# Antibody recognition of a Streptomyces ABM domain-containing protein

The target is an ABM domain-containing protein from Streptomyces.

Target sequence: MPLPETNDAGRGSVMFVNRFTLSGSAEDFEAAFAGTAEFLCRRPGFRWHTLLVPAETGHRAAGTRPQYVNVAVWDDEASFRAALAHPNFPAHAAALRALSTSEPALYRHRQVRVAPDVPAPSGPGGWSV

Starting antibody Fv, numbered sequentially along each chain: VH: QVQLQESGPGLVKPSETLSLTCTVSGFLSVLDSYHWVRQAPGKGLEWLGVIYASGSTPYNTPFTSRLTISVDTSKNQFSLKLSSVTAADTAVYYCARKQYSYFDHWGQGTLVTVSS VL: EIVLTQSPDFQSVTPKEKVTITCRASQSVEKVLHWYQQKPDQSPKLLIKHASTLESGIPSRFSGSGSGTDFTLTINSLEAEDAATYYCQQSYTQLVTFGQGTKLEIK

Here is the predicted structure of the unmutated complex.
Amino acid sequence: MPLPETNDAGRGSVMFVNRFTLSGSAEDFEAAFAGTAEFLCRRPGFRWHTLLVPAETGHRAAGTRPQYVNVAVWDDEASFRAALAHPNFPAHAAALRALSTSEPALYRHRQVRVAPDVPAPSGPGGWSV
Amino acid sequence: QVQLQESGPGLVKPSETLSLTCTVSGFLSVLDSYHWVRQAPGKGLEWLGVIYASGSTPYNTPFTSRLTISVDTSKNQFSLKLSSVTAADTAVYYCARKQYSYFDHWGQGTLVTVSS
Amino acid sequence: EIVLTQSPDFQSVTPKEKVTITCRASQSVEKVLHWYQQKPDQSPKLLIKHASTLESGIPSRFSGSGSGTDFTLTINSLEAEDAATYYCQQSYTQLVTFGQGTKLEIK
């Protein structure tokens, strides 16, 4: 069933999407990213994130580097900005920049749809749209 | 390397609108924020407001009724409009980029004089 | 609004001496406190970030310390080129504020 465009779960919340192109090893990148995620998940207003890899196992296009995508949801833009302003964040950002380049973007929810018989997630860090 | 440059008229008549543009060389990042700061002759730095790449624009409290900050991401520009100006608005106006919580790049500043 | 109060407003100093400038916040900003140098007719330049981290390219004679409400900028062995006005700045809250400035002059 579709969620209303303005329900409380989606109102004011923002979705951060960051695409990484690796210049270092995937092992080193995933270790650095895990440290960054552990720091960020403890910031006020963090909801959840997922680090994504391409589902396809095919070869990269000529000249392309491996890519990851992080999707993270925050209570509002102010919470997202406060996390970036935290004194410990720059060291995490630097660790990732040593291993990758990235294309960050921030989105607000426009429309949300959920299958009619999918149960709502529960517990800490559950899905929140 | 990021560079910022203010442009706009240096002289504005009282009661009119002060209008400035900041051109940012390089990519406007959602991770950074873009600010206007002014400095009256012989005085300290006064923060006016910010615009995020998302379009959200918090303003310093005294300016909420007169200030508009906007962004044009296709031109890598953000702009300031300050309405109903008086001589008290005479200042050097800086645009600046805030990375994390600090301003790491500043424009050279442009003097705007409010005079008849 | 978080008010930043610097001390002193003005100081005339001798080259090669140690200079200390303070910034006091009206409420805790943790370590989200930064220092800038502004020379006459120039834009501000970032010196110290997060109370104590020296910005790249800034001479090592500059250092910062503090946390919470009390912060210090120190210039060891002052040089003539350090004659400038110094500002502290916080972004702990969404509303950015600057200290009123401290002007250093060389005797």
């Amino acid at each position: 069933m579709p969620l209303p465009e303005t329900n409380d779960a989606g109102r004011g919340s923002v979705m951060f999407v960051n695409r990484f192109t690796l210049s270092g090893s995937a092992e080193d990148f995933e270790a650095a990213f895990a440290g960054t995620a552990e720091f960020l998940c403890r910031r006020p207003g963090f909801r959840w994130h997922t680090l994504l890899v391409p589902a396809e196992t095919g070869h990269r296009a000529a000249g392309t580097r491996p890519q990851y995508v992080n999707v993270a949801v925050w209570d509002d833009e102010a919470s997202f900005r406060a996390a970036l302003a935290h004194p410990n964040f720059p060291a995490h950002a630097a660790a990732l920049r040593a291993l990758s380049t990235s294309e960050p973007a921030l989105y607000r929810h426009r429309q949300v749809r959920v299958a009619p018989d999918v149960p709502a997630p529960s517990g800490p860090g559950g899905w929140s749209v | 390397q990021v560079q910022l440059q203010e442009s706009g008229p240096g002289l504005v008549k009282p009661s009119e609108t002060l209008s400035l543009t900041c051109t940012v060389s390089g990519f406007l990042s959602v991770l950074d924020s873009y600010h206007w700061v002014r400095q009256a002759p012989g005085k300290g730095l006064e923060w006016l407001g910010v615009i995020y790449a998302s379009g959200s624009t918090p303003y310093n409290t005294p300016f909420t009724s007169r200030l508009t900050i906007s962004v044009d991401t296709s031109k890598n520009q953000f702009s300031l409009k300050l309405s109903s100006v008086t001589a008290a608005d005479t200042a050097v106006y800086y645009c600046a980029r805030k990375q994390y919580s600090y301003f790491d790049h500043w424009g050279q500043g442009t003097l705007v004089t409010v005079s008849s | 609004e978080i008010v930043l109060t610097q001390s002193p407003d003005f100081q005339s100093v001798t080259p090669k001496e140690k200079v200390t400038i303070t910034c006091r916040a009206s409420q805790s900003v943790e370590k989200v406190l930064h220092w800038y140098q502004q020379k006459p007719d120039q834009s501000p330049k970032l010196l110290i970030k997060h109370a104590s981290t020296l910005e790249s390219g800034i001479p090592s004679r500059f250092s910062g310390s503090g946390s919470g409400t009390d912060f210090t900028l120190t210039i060891n062995s002052l040089e003539a080129e350090d004659a400038a006005t110094y500002y502290c700045q916080q972004s702990y809250t969404q509303l950015v504020t600057f200290g009123q400035g401290t002007k250093l002059e060389i005797k």

All structures and binding effects described here are computed predictions, not experimental measurements.

## Design 1: VH Ser54

VH serine 54, which hydrogen-bonds to target Glu77 from CDR-H2, is mutated to histidine. Predicted affinity falls sharply, and the starting antibody remains the template. The variant cannot be placed reliably on the target. An imidazole ring may be too bulky to stand in for the small hydroxyl.

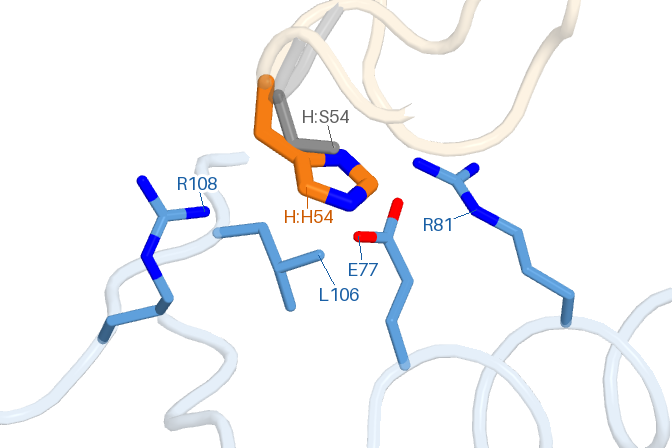
VH serine 54 (gray) to histidine (orange), overlaid on the template's pose, with target Glu77, Arg81, Leu106 and Arg108 in blue. These views use one predicted model apiece and draw its polar contacts as dashes; some don't hold up in repeat predictions, and the text doesn't count them.

## Design 2: VH Tyr100

The mutation is VH tyrosine 100 to glutamate. This CDR-H3 tyrosine lies against target Phe89, Pro90 and Ala93 and hydrogen-bonds to Arg97. Predicted binding is greatly reduced, and no dependable binding mode emerges. Glutamate could in principle pair with the arginine, but it probably cannot replace a ring covering a nonpolar patch.

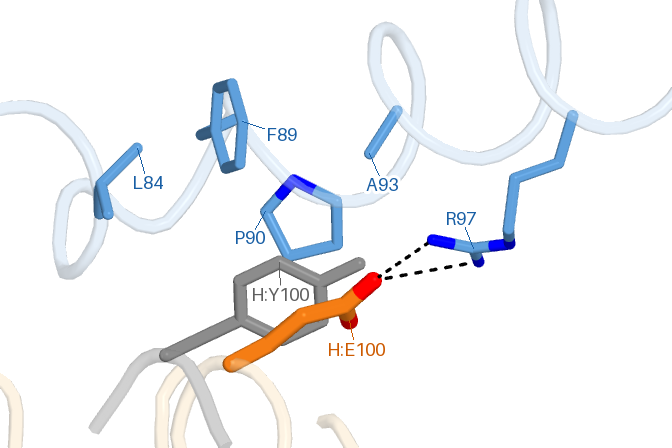
VH tyrosine 100 to glutamate, with target Phe89, Pro90, Ala93 and Arg97.

## Design 3: VH Lys98

VH lysine 98, a CDR-H3 residue without lasting target contact, is mutated to isoleucine. The change is predicted to boost binding and enters the template. Isoleucine also stays off the target, although VL Gln94 now touches target Ala78. The benefit may be indirect, perhaps through the way the loop is supported.

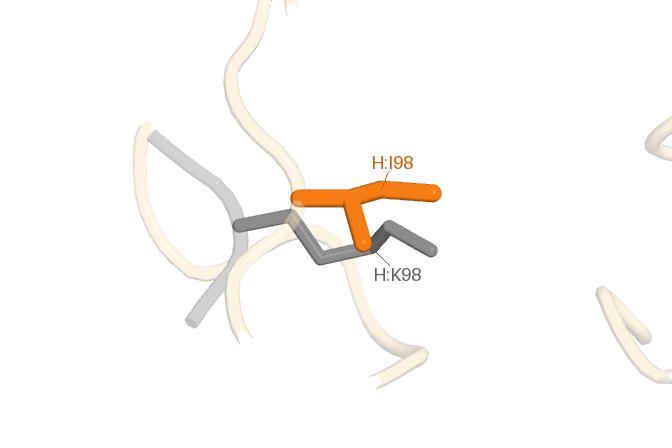
VH lysine 98 to isoleucine, with no target residue near enough to show.

## Design 4: VH Val30 and Ser54, VL Gln94

This design combines VH valine 30 to phenylalanine, VH serine 54 to aspartate and VL glutamine 94 to leucine. In the template, the valine meets target Pro104 and Ala105 and makes a backbone hydrogen bond with Arg81. The serine bonds to target Glu77, and the glutamine touches Ala78. The modelled interface deteriorates markedly.

VH Phe30 contacts target Phe16, Phe80, Pro104 and Ala105, while neighbouring VH Leu31 loses Phe16 and Pro104. VH Asp54 forms a salt bridge with target Arg81 but sits near the like-charged Glu77, which gains a hydrogen bond from VH Ser56. VL Leu94 touches target Ala78 and Arg81. Repulsion and displacement of VH Leu31 may outweigh the new contacts, though no single mutation can be blamed.

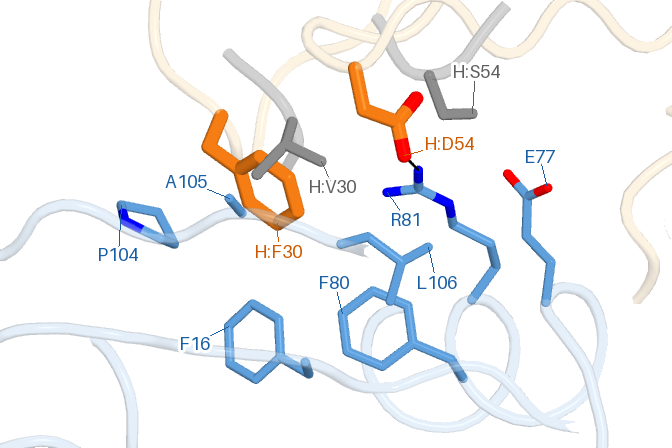
VH valine 30 to phenylalanine and serine 54 to aspartate, with target Phe16, Glu77, Phe80, Arg81 and Pro104.

## Design 5: VH Val30

VH valine 30, resting on target strand residues Pro104 and Ala105, is mutated to tryptophan. Predicted affinity falls. The tryptophan keeps the backbone bond with target Arg81 and touches Ala105 and Leu106, but loses Pro104. This surface seems to suit a compact side chain better than a broad ring.

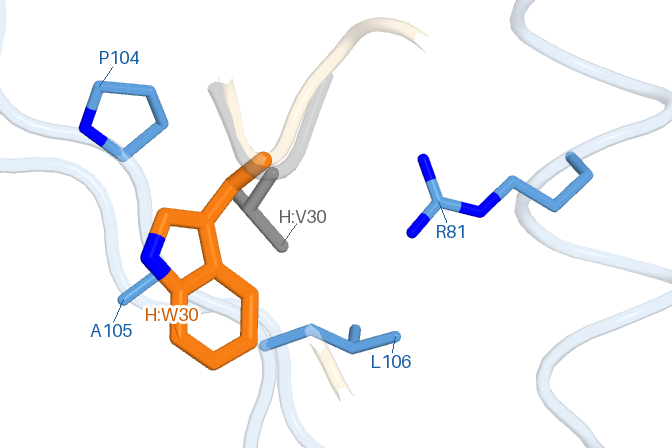
VH valine 30 to tryptophan, with target Arg81, Pro104, Ala105 and Leu106.

## Design 6: VH Ser54, VL Val32 and Leu33

The mutations are VH serine 54 to threonine, VL valine 32 to isoleucine and VL leucine 33 to phenylalanine. The serine bonds to target Glu77, the valine rests on target Pro87, and the leucine has no persistent target contact. Predicted binding is improved, and all three join the template.

VH Thr54 retains the hydrogen bond and adds packing against target Glu77 and Leu106. VL Ile32 only grazes target Ala85 and Pro87, VL Phe33 stays out of contact, and VL Gln94 leaves target Ala78. The gain could reflect the added methyl group or an adjustment of CDR-L1; this design cannot separate them.

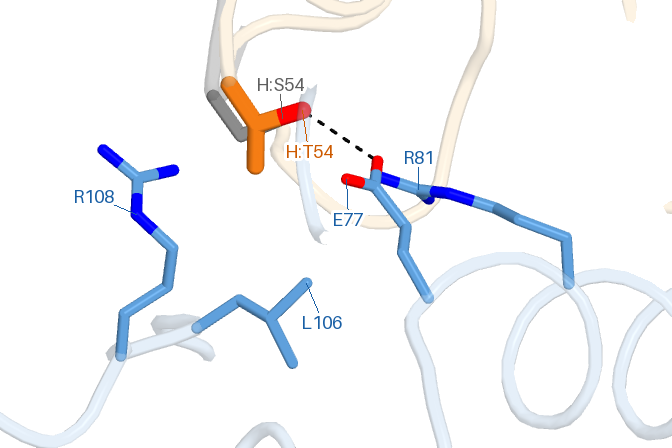
VH serine 54 to threonine, with target Glu77, Arg81, Leu106 and Arg108.

## Design 7: VH Leu31 and Tyr100, VL Lys31

Here VH leucine 31 to methionine accompanies VH tyrosine 100 to glutamine and VL lysine 31 to threonine. The leucine nestles among target Phe16, Leu84 and Pro104, the tyrosine spans target Phe89, Pro90, Ala93 and Arg97, and the lysine brushes target Pro87. Predicted affinity drops steeply, leaving no trustworthy model of the complex. Loss of the aromatic ring is a plausible cause, given design 2, but the other mutations may contribute.

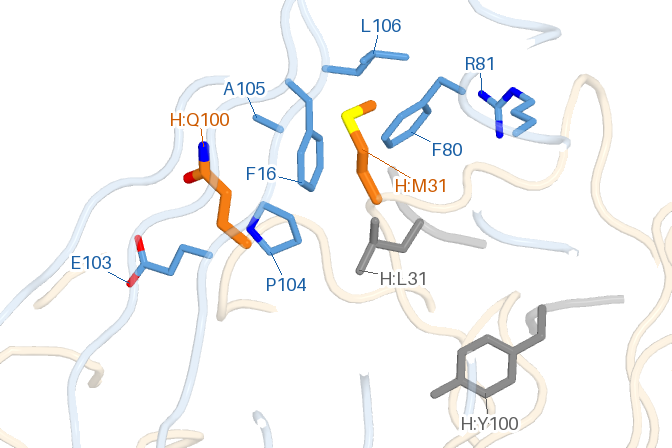
VH leucine 31 to methionine and tyrosine 100 to glutamine, with target Phe16, Phe80, Arg81 and Pro104.

## Design 8: VH Ser29, Val30 and Gly55

Three VH mutations come together: serine 29 to isoleucine, valine 30 to isoleucine and glycine 55 to alanine. The serine skims target Pro104, the valine engages target Arg81 and Pro104 through Leu106, and the glycine has no regular partner. The combination is predicted to diminish binding severely, and the antibody's placement becomes uncertain. Added bulk in CDR-H1 might crowd the target strand, although the individual effects are unresolved.

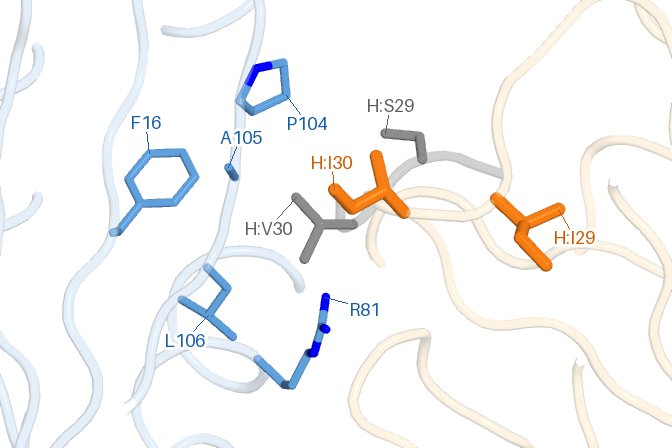
VH serine 29 and valine 30, each to isoleucine, overlaid on the template's pose, with target Phe16, Arg81 and Pro104 through Leu106.

## Design 9: VH Gly55

VH glycine 55, which makes no sustained target contact, is mutated to serine. Predicted binding is essentially unchanged, so the template keeps glycine. The serine finds no partner, and VH Val30 loses its contact with target Leu106 at little apparent cost.

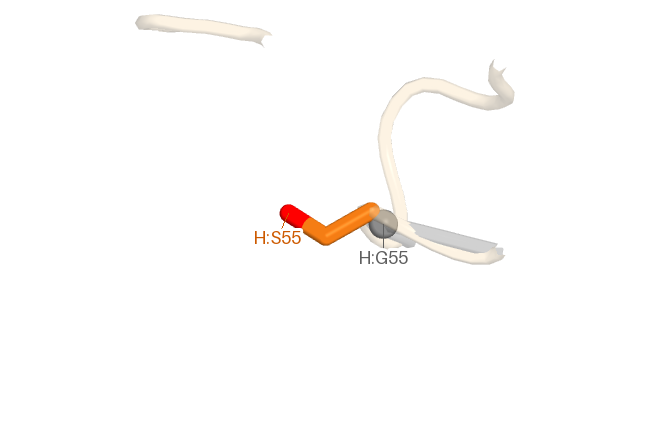
VH glycine 55 to serine, with no target residue within drawing range.

## Design 10: VH Ala53

VH alanine 53, also without a stable target contact, is mutated to valine. The modelled interface improves, and this design becomes the template. Valine makes no lasting contact either, so direct interactions do not explain the gain. Its branched side chain might steady CDR-H2.

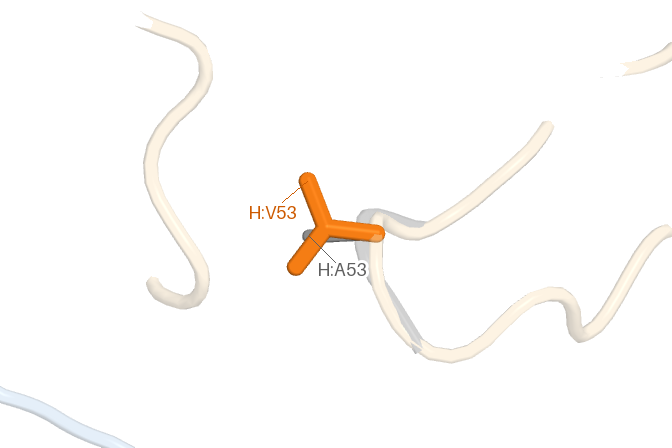
VH alanine 53 to valine, with no target residue close enough to appear.

## Design 11: VH Tyr100

VH tyrosine 100, covering target Phe89, Pro90 and Ala93 and bonded to Arg97, is mutated to methionine. Predicted binding is reduced. Methionine preserves the contacts with target Phe89 and Pro90 but loses Ala93 and the hydrogen bond. Hydrophobicity alone appears to supply only part of what tyrosine offers.

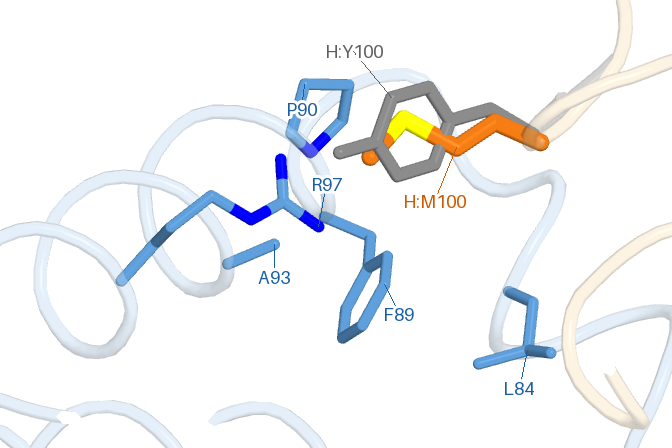
VH tyrosine 100 to methionine, with target Phe89, Pro90, Ala93 and Arg97.

## Design 12: VL Gln94

VL glutamine 94, no longer in regular contact with the target, is mutated to glutamate. Predicted affinity stays about level, and glutamine is retained. The glutamate is likewise unengaged, which probably explains why its charge is tolerated.

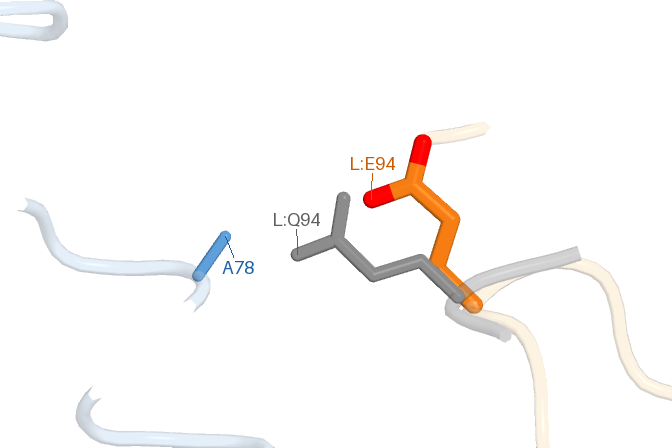
VL glutamine 94 to glutamate, with target Ala78.

## Design 13: VH Thr54

VH threonine 54, which bonds to target Glu77 and lies against both Glu77 and Leu106, is returned to serine. Predicted binding is about the same, and threonine stays in the template. Serine keeps the hydrogen bond without the extra packing. The hydroxyl thus seems more important than the methyl, hinting that the VL mutations contributed to the gain in design 6.

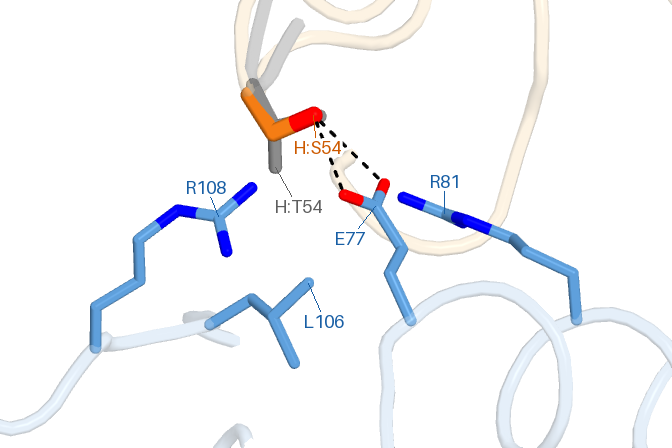
VH threonine 54 to serine, with target Glu77, Arg81, Leu106 and Arg108.

## Design 14: VH Tyr52 and Ser56, VL Gln94

The mutations are VH tyrosine 52 to glutamate, VH serine 56 to arginine and VL glutamine 94 to tryptophan. The tyrosine leans on target Arg81, the serine lightly touches target Glu77, and the glutamine has no steady partner. The modelled interface deteriorates.

VH Glu52 presses against the like-charged target Glu77, while VH Arg56 and VL Trp94 form no lasting contacts. VH Val53 and Thr54 gain backbone hydrogen bonds with target Glu77, and the valine reaches target Leu106. These additions may fail to offset the repulsion and the lost aromatic packing, though the mutations are not tested separately.

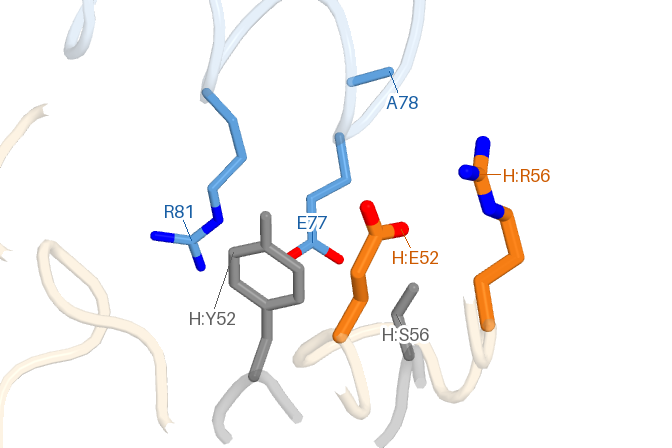
VH tyrosine 52 to glutamate and serine 56 to arginine, with target Glu77, Ala78 and Arg81.

## What the target favours

The best antibody is design 10, carrying VH Val53, Thr54 and Ile98 with VL Ile32 and Phe33. Its predicted binding is greatly improved over the start, and its interface is modelled with moderate confidence.

Final sequence: VH: QVQLQESGPGLVKPSETLSLTCTVSGFLSVLDSYHWVRQAPGKGLEWLGVIYVTGSTPYNTPFTSRLTISVDTSKNQFSLKLSSVTAADTAVYYCARIQYSYFDHWGQGTLVTVSS VL: EIVLTQSPDFQSVTPKEKVTITCRASQSVEKIFHWYQQKPDQSPKLLIKHASTLESGIPSRFSGSGSGTDFTLTINSLEAEDAATYYCQQSYTQLVTFGQGTKLEIK

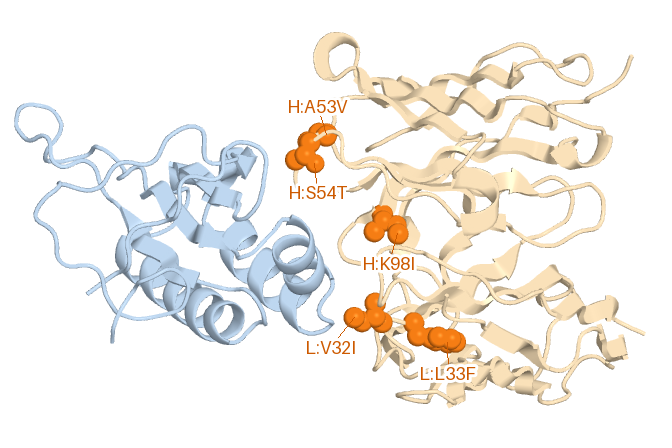
The final complex, with the target pale blue, the antibody pale orange and the mutated side chains as orange spheres.

The predictions favour an interface carried mainly by VH. A compact valine at VH 30 suits the target's Pro104 to Leu106 strand, while VH Leu31 covers target Phe16, Leu84 and Pro104. Tyrosine at VH 100 offers both a ring for the target's Phe89 patch and a hydrogen bond to Arg97. VH 54 does best with serine or threonine facing target Glu77, and VH Tyr52 lies along target Arg81. VH Ser101 adds contact with target Ala85, as do VL Ile32 and His50 with target Pro87. Away from direct contact, branched hydrophobic residues are favoured at VH 53 and 98.

The predictions argue against large rings at VH 30 or 54 and against replacing VH Tyr100. Less certainly, since the evidence comes from combined mutations, they also disfavour acidic side chains beside target Glu77.